The binder covers a surface of the DUF7698 domain-containing protein made up of a group of helices, where aromatic and aliphatic side chains lie among charged ones, and the loops beside them. Each outcome and contact reported here reflects how the interface looks in a computed structure, and none comes from a laboratory measurement.

Target sequence: MTKMEMIERFYGRNEELERKFEAAEKAGDAKTMDACQDAYQDLLQEVRAEGEAFGDMMRLYSDMKKHGNSRLDLSGTYREPEKILETFREFGVKEFTFSSTWSSAIQVAWEFTQMGCTLKGMTEIYGSGRKLMSNEYEKVPAYIFSL

Starting design, a 94-residue minibinder: MNEDEKLLKEILEYYGKEFIEERIEAFRTFSPKIKEQVVILLNMLKKQKNSGEKDKEKEKKYLKELFKIFLEDGPFLSPRFKAYIKKLIEELEK

Predicted structure:
């Protein structure tokens, strides 16, 4: 089982716990609600035991799923790009996106190419936040990189 | 605890009292952009809290947006935390 498959399984376990909790709440089943909360704490400990890199990947994967993006996104992880790319290679990640409005955006994208990534093109992604007081996530342009 | 985290705690204690530590921890994990959005909302809510002439519709709007950020843009959340935040949003929509 690859580390990305483990990420997907942990994410799926959390989704199941949330579904079970919601059903128990509707049924007034306090014992099941408590059991789901306890199982969540166990899951969180298992994630932490896999280490910091695994936890970072859980966060990136969760964000991808929440926003409906099809690729992991590094727009908010511009520091230590060498470390995060090493993690991606270890986890078997093949592609990622990067978007930034900062003046250093082109320089960071250049650094990815210097670290062995290939610029594949451009796409739109849902960014890490919404406009305040909007019901919609903002789509932003992003580079697509392959490892 | 930095200034923004103290402000968050102050606002949460005034408006919604459960899972305060979990919400502070979630705030610490937000990207800089999301942190900035939260701080803007917190300052708007502090202005409403301190105002002699309160606008309840603005207050509801700011609180709802704040809770949506925690629910939708927050980290990996416990089932009880998610349920609590959803309930707060529902109560604001009445």
């Amino acid at each position: 089982m690859t580390k990305m498959e483990m990420i997907e399984r942990f994410y799926g376990r959390n989704e199941e716990l949330e579904r079970k909790f919601e059903a128990a709440e509707k049924a007034g089943d306090a014992k099941t609600m408590d059991a789901c909360q306890d199982a969540y704490q166990d899951l969180l400990q298992e994630v932490r035991a896999e280490g910091e890199a695994f936890g970072d990947m859980m966060r990136l994967y969760s964000d991808m799923k929440k926003h409906g993006n099809s690729r992991l996104d590094l727009s908010g992880t511009y520091r230590e790009p060498e470390k995060i790319l090493e993690t991606f290679r270890e986890f078997g990640v093949k592609e990622f996106t990067f978007s930034s409005t900062w003046s250093s955006a082109i320089q960071v994208a250049w650094e990815f190419t210097q670290m062995g990534c290939t610029l594949k093109g451009m796409t739109e992604i849902y960014g890490s936040g919404r406009k305040l007081m909007s019901n919609e996530y903002e789509k932003v342009p992003a580079y697509i990189f392959s490892l | 605890m930095n200034e923004d985290e103290k402000l968050l705690k102050e606002i949460l204690e005034y408006y919604g009292k459960e899972f305060i530590e979990e919400r502070i921890e979630a705030f610490r994990t937000f990207s800089p952009k999301i942190k900035e959005q939260v701080v803007i909302l917190l300052n708007m809510l502090k202005k409403q809290k301190n105002s002699g002439e309160k606008d309840k519709e603005k207050e509801k709007k700011y609180l709802k947006e704040l809770f949506k950020i925690f629910l939708e843009d927050g980290p990996f959340l416990s089932p009880r935390f998610k349920a609590y935040i959803k309930k707060l949003i529902e109560e604001l929509e009445k």

At the outset, binder helix 2 meets target Arg48 and Arg59, while helices 3 and 4 meet the target loop bearing Arg130, Leu132 and Met133. Helix 5 and the loop before it lie over target Phe21 and Tyr40. All edits are to the binder, and each design is compared with the reference, the best design so far.

Should Ile34→Gln, Lys61→Ala and Gly74→Ala be made together (design 1), recognition of the target is predicted to improve. In helix 3, Ile34 only grazes target Gly129, whereas the Gln34 amide hydrogen-bonds to target Arg59. Loop residue Ala74 gains a backbone hydrogen bond to target Lys66. These bonds may outweigh two losses in helix 4: most of position 61's contact with target Met133, and the salt bridge from Glu65 to target Arg130. This design becomes the reference.

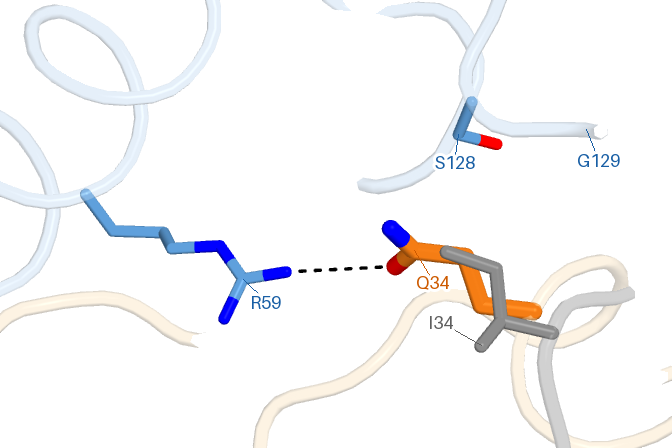
Ile34→Gln with target Arg59, Ser128 and Gly129, showing the old side chain in gray, the new one in orange and target residues in blue. Dashes in these pictures mark polar contacts in a single prediction; the discussion ignores those that don't recur across predictions.

Design 2, with Arg23→Leu, Gln37→Lys and Pro75→Val, seems in the prediction to bind more strongly than the reference. Lys37 in helix 3 keeps the hydrogen bond to the backbone of target Arg130, adds one to that of Ser128 and rests against Leu132. A long chain ending in an amine plausibly suits this loop's carbonyls. Val75 extends the proline's contact with target Arg59 to the nonpolar Met58, while position 23 has no lasting contact. All three edits are carried forward.

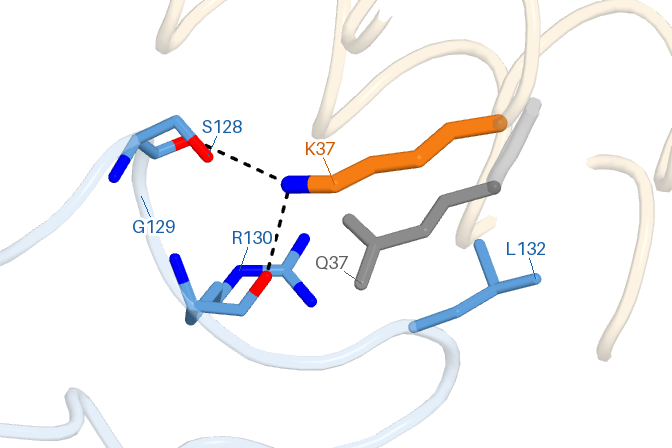
Gln37→Lys with target Ser128, Gly129, Arg130 and Leu132.

The combination of Phe30→Asp, Glu65→Asp, Asp73→Pro and Arg80→Glu (design 3) is predicted to hurt binding severely. The variant cannot be placed reliably on the target, so only the old contacts offer clues. In the reference, Glu65 again pairs with target Arg130, and Arg80 in helix 5 pairs with target Asp34. Shortening the first and reversing the charge of the second could break both salt bridges.

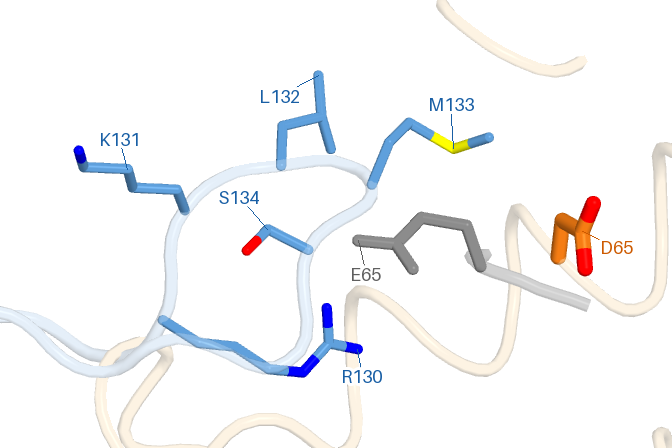
Glu65→Asp laid onto the reference pose, with target Arg130 through Ser134.

Should Pro32→Val, Ala74→Leu and Val75→Ile be introduced (design 4), recognition is expected to deteriorate. Leu74 merely keeps alanine's backbone bond to target Lys66, and Ile75 exchanges contact with target Met58 for the more polar Ser62. Binder Thr29 also loses its hydrogen bonds to target Arg59. The added bulk may shift how the binder loop sits, and the edits are dropped.

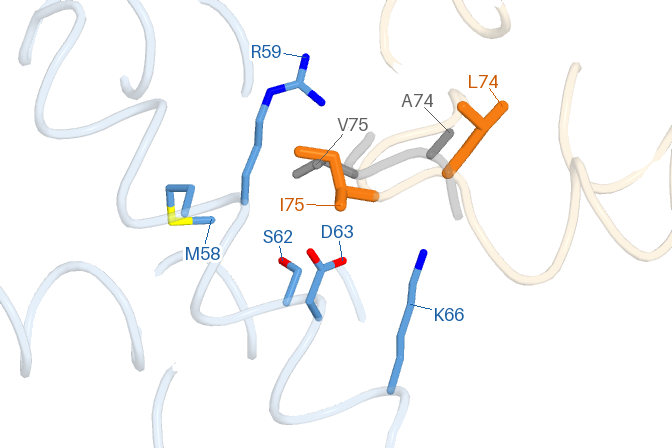
Val75→Ile and Ala74→Leu with target Met58, Arg59, Ser62 and Lys66.

The Ile40→Trp, Phe76→Val and Leu77→Asp variant (design 5) appears, as modelled, to bind less strongly than the reference. Loop residue Phe76 reaches target Asn14, Tyr40, Val47 and Met58, but valine reaches only the first two, probably leaving hydrophobic space unfilled. Trp40 meets target Leu132 as isoleucine does, and position 77 remains marginal.

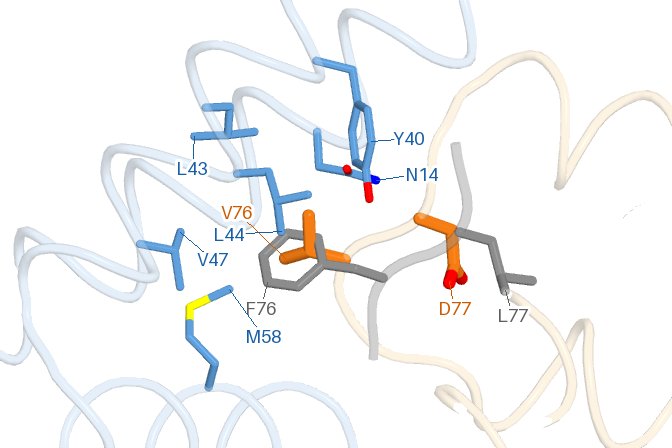
Phe76→Val and Leu77→Asp with target Asn14, Tyr40, Val47 and Met58.

Pairing Lys37→Gln with Ser78→Gly (design 6) hurts predicted binding. Restoring glutamine keeps the bond to the target Arg130 backbone but gives up Ser128 and Leu132. Glycine lacks the side chain with which loop residue Ser78 hydrogen-bonds to target Gln37 and leans on target Tyr40. Either loss could account for the decline.

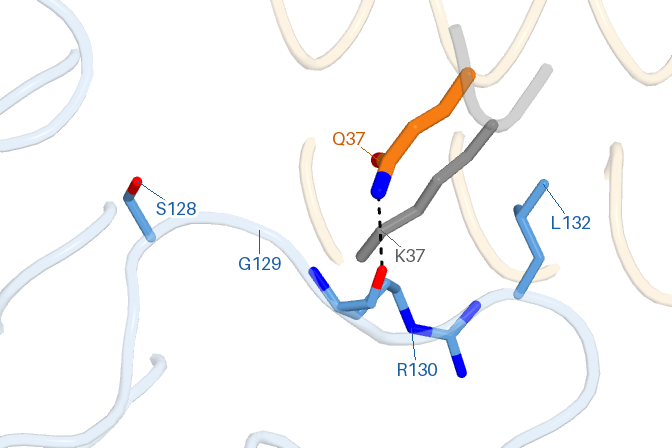
Lys37→Gln with target Ser128, Gly129, Arg130 and Leu132.

If Lys33→Glu, Tyr62→His and Glu65→Asp are made (design 7), computed recognition deteriorates. In helix 4, Tyr62 lies against target Met133, while Glu65 pairs with target Arg130, touches Leu132 and Met133, and hydrogen-bonds to the Met133 backbone. Neither smaller replacement holds a steady contact, and Glu33 largely withdraws from target Ser128. Since aspartate keeps the charge, reach seems to matter at position 65.

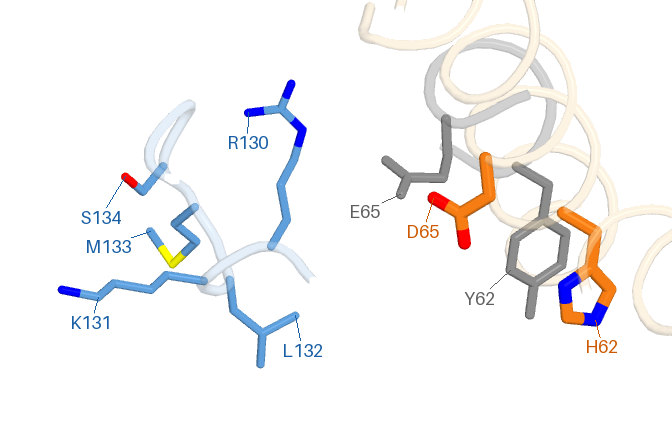
Glu65→Asp and Tyr62→His with target Arg130 through Ser134.

Design 8, with Tyr62→Leu, Glu72→Ala, Val75→Gln and Pro79→Gln, seems by computation to bind far less strongly than the reference. No dependable arrangement of the complex emerges. The edits remove the acid that pairs Glu72 with target Arg130 and the ring that Tyr62 sets against target Met133. They also put polar amides where Val75 meets target Met58 and where Pro79, in helix 5, nestles among target Leu17, Phe21 and Tyr40. Their effects cannot be separated.

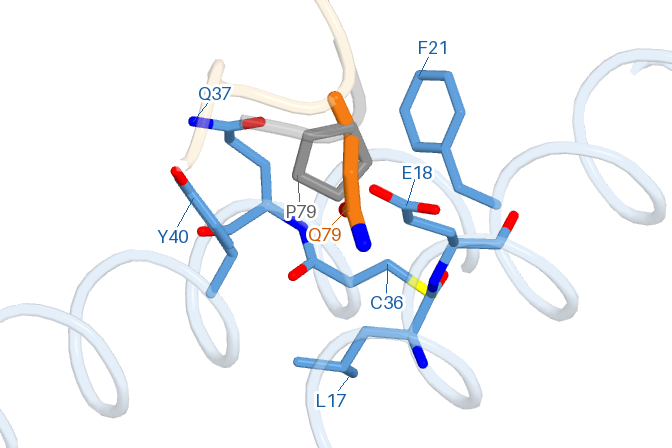
Pro79→Gln with target Leu17, Phe21 and Tyr40.

The set Lys47→Asp, Ser51→Thr, Lys56→Glu and Leu92→Met (design 9) is predicted to help binding. None of these positions engages the target steadily before or after, and binder Thr29 and Asp73 each lose a hydrogen bond to target Arg59. The contacts therefore do not explain the gain. This design becomes the reference.

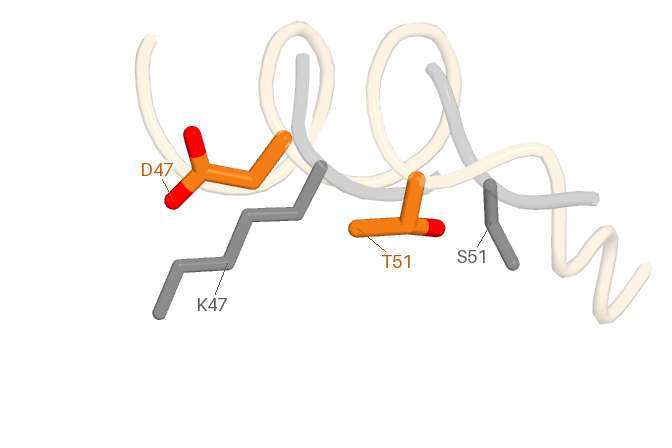
Lys47→Asp and Ser51→Thr, with no target residue near enough to draw.

Should Pro32→Tyr, Glu65→Tyr, Leu71→Val and Pro79→Glu be made (design 10), recognition is predicted to deteriorate sharply. The binder's placement becomes uncertain. Pro32 and Leu71 only skim the target in the reference, so the likelier causes are the loss of Glu65's pairing with target Arg130 and the arrival of a charge on the hydrophobic patch that Pro79 covers.

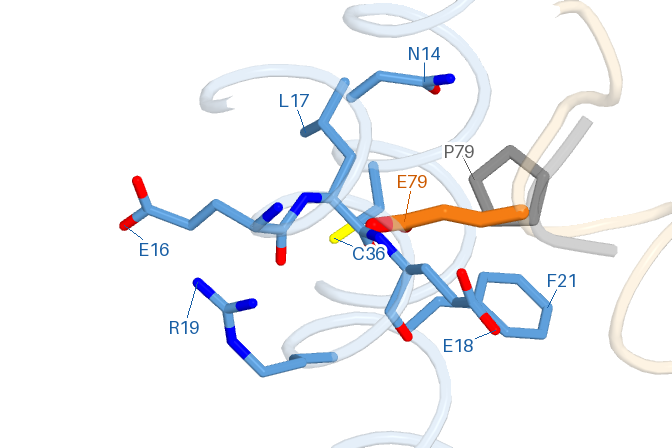
Pro79→Glu laid onto the reference pose, with target Leu17, Glu18 and Phe21.

It seems from the modelling that the Thr29→Asp, Asp73→His and Lys87→Arg variant (design 11) binds less strongly than the reference. Asp29 in helix 2 keeps the backbone bond to target Arg59 and adds a salt bridge to it. Arg87 preserves lysine's pairing with target Glu25, and His73, like aspartate, only brushes the target around Lys66 and His67. These contacts leave the decline unexplained.

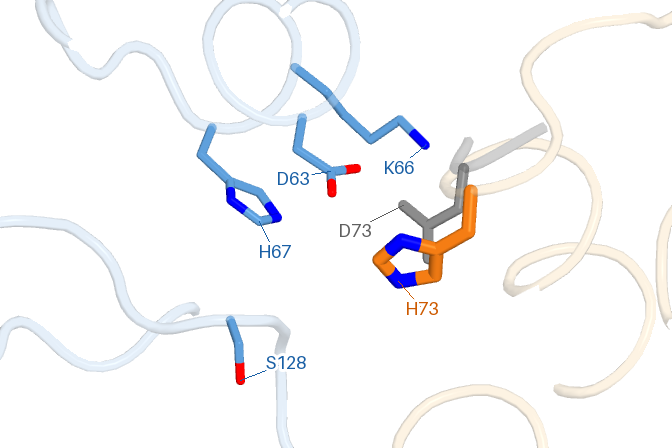
Asp73→His with target Asp63, Lys66, His67 and Ser128.

Together, Lys33→Tyr, Asp47→Glu and Lys87→Arg (design 12) are expected to hurt binding. In helix 3, Tyr33 makes only glancing contact with target Ser128, where lysine rests, and binder Lys37 loses its bond to that residue's backbone. Arg87 this time fails to bridge to target Glu25, and position 47 stays off the interface. The weakened contacts may contribute, and the reference stands.

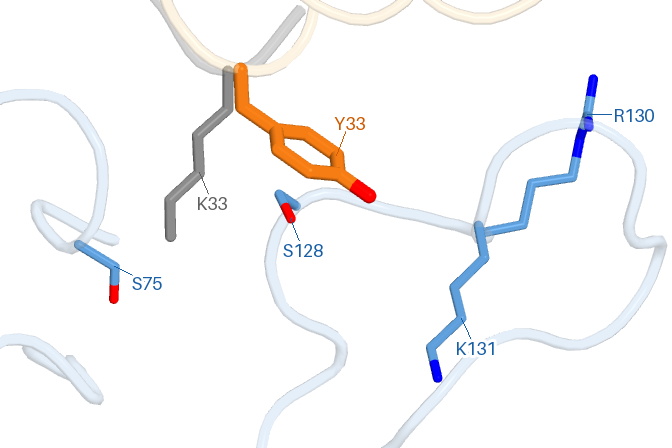
Lys33→Tyr with target Ser75, Ser128, Arg130 and Lys131.

If Phe19→Gly and Thr29→Asp are made (design 13), predicted recognition improves. Loop position 19 has no lasting target contact either way, and Asp29 keeps threonine's backbone bond to target Arg59. Elsewhere, binder Glu25 gains a salt bridge to target Arg48 and Lys33 settles against target Gly76, although Lys37 loses its bond to target Ser128. The benefit may be indirect, and neither edit can be credited alone. Both are carried forward.

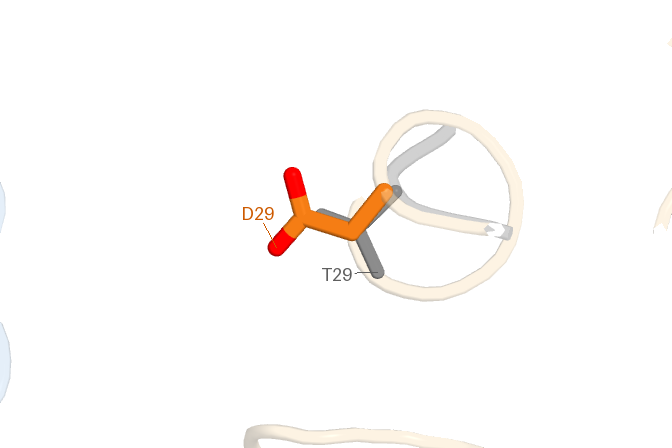
Thr29→Asp, with no target residue near enough to draw.

Design 14, with Lys33→Tyr, Glu65→Val, Pro79→Leu and Ala83→Arg, appears in the prediction to bind far less strongly than the reference. New contacts do form: Tyr33 makes a backbone bond with target Gly76, and Arg83 pairs with target Glu25. However, Val65 retains only nonpolar contact with target Met133, Leu79 leaves target Leu17 for Glu18 and Cys36, and binder Ala74 loses its bond to target Lys66. The gains apparently cannot offset these disruptions.

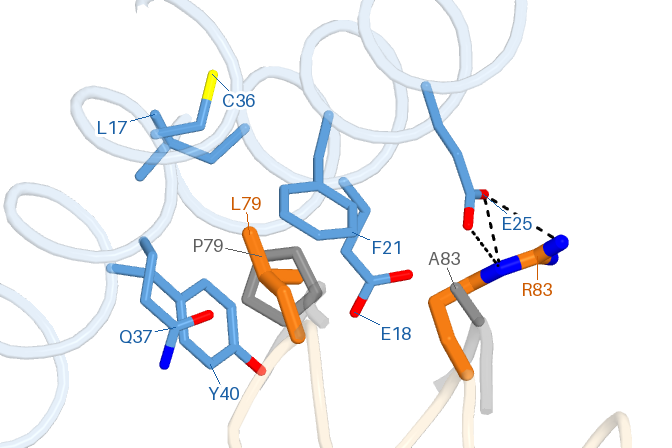
Pro79→Leu and Ala83→Arg with target Leu17, Phe21, Glu25 and Tyr40.

Combining Asp29→Asn and Glu65→Leu (design 15) hurts modelled binding. Asn29 keeps the backbone bond to target Arg59. Leu65 still touches target Met133 but cannot make glutamate's salt bridge or hydrogen bond, and binder Ile40 parts from target Leu132. New bonds from binder Asp73 to target Arg130 and Tyr137 seem not to compensate, and the edits are dropped.

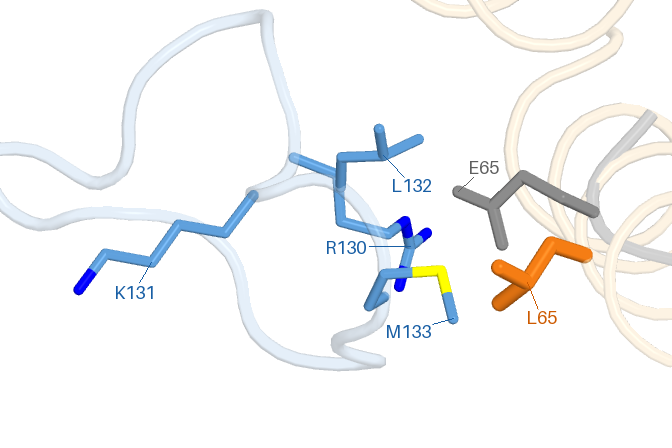
Glu65→Leu with target Arg130, Lys131, Leu132 and Met133.

The best design overall is design 13, which accumulates the edits of designs 1, 2, 9 and 13 and is predicted to bind far better than the start, with a confidently modelled interface.

Final sequence: MNEDEKLLKEILEYYGKEGIEELIEAFRDFSPKQKEKVVILLNMLKDQKNTGEKDEEKEKAYLKELFKIFLEDAVFLSPRFKAYIKKLIEEMEK

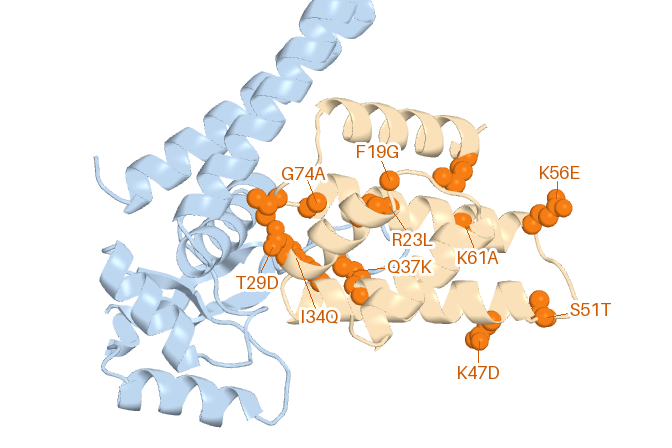
The whole final complex, with the target in pale blue, the binder in pale orange and side chains that differ from the start as orange spheres.

Because no edit is tested alone, the preferences at single positions are inferences. On the target's helices, the predictions favor closely fitted nonpolar side chains: a large aromatic at binder position 76 reaching target Leu44, Val47 and Met58, valine at 75 against target Met58, and proline at 79 among target Leu17, Phe21 and Tyr40. Hydrogen bonds surround this core, from Gln34 to target Arg59 and Asp63, from Ser78 to target Gln37, and from the backbone at 29 and 74 to target Arg59 and Lys66. Complementary charges line the rim, where binder Arg80, Lys82, Lys86 and Lys87 face target Asp34, Glu18, Glu22 and Glu25, and binder Glu25 faces target Arg48.

At the target's loop, the predictions favor glutamates at binder positions 65 and 72 for Arg130, lysine at 37 for the loop backbone, and Ile40, Leu41 and Tyr62 to cover target Leu132 and Met133. They disfavor designs that shrink Phe76, enlarge Val75 or strip the side chain from Ser78. Most consistently, they disfavor designs that shorten or neutralize Glu65 or replace Pro79, even when new contacts appear elsewhere.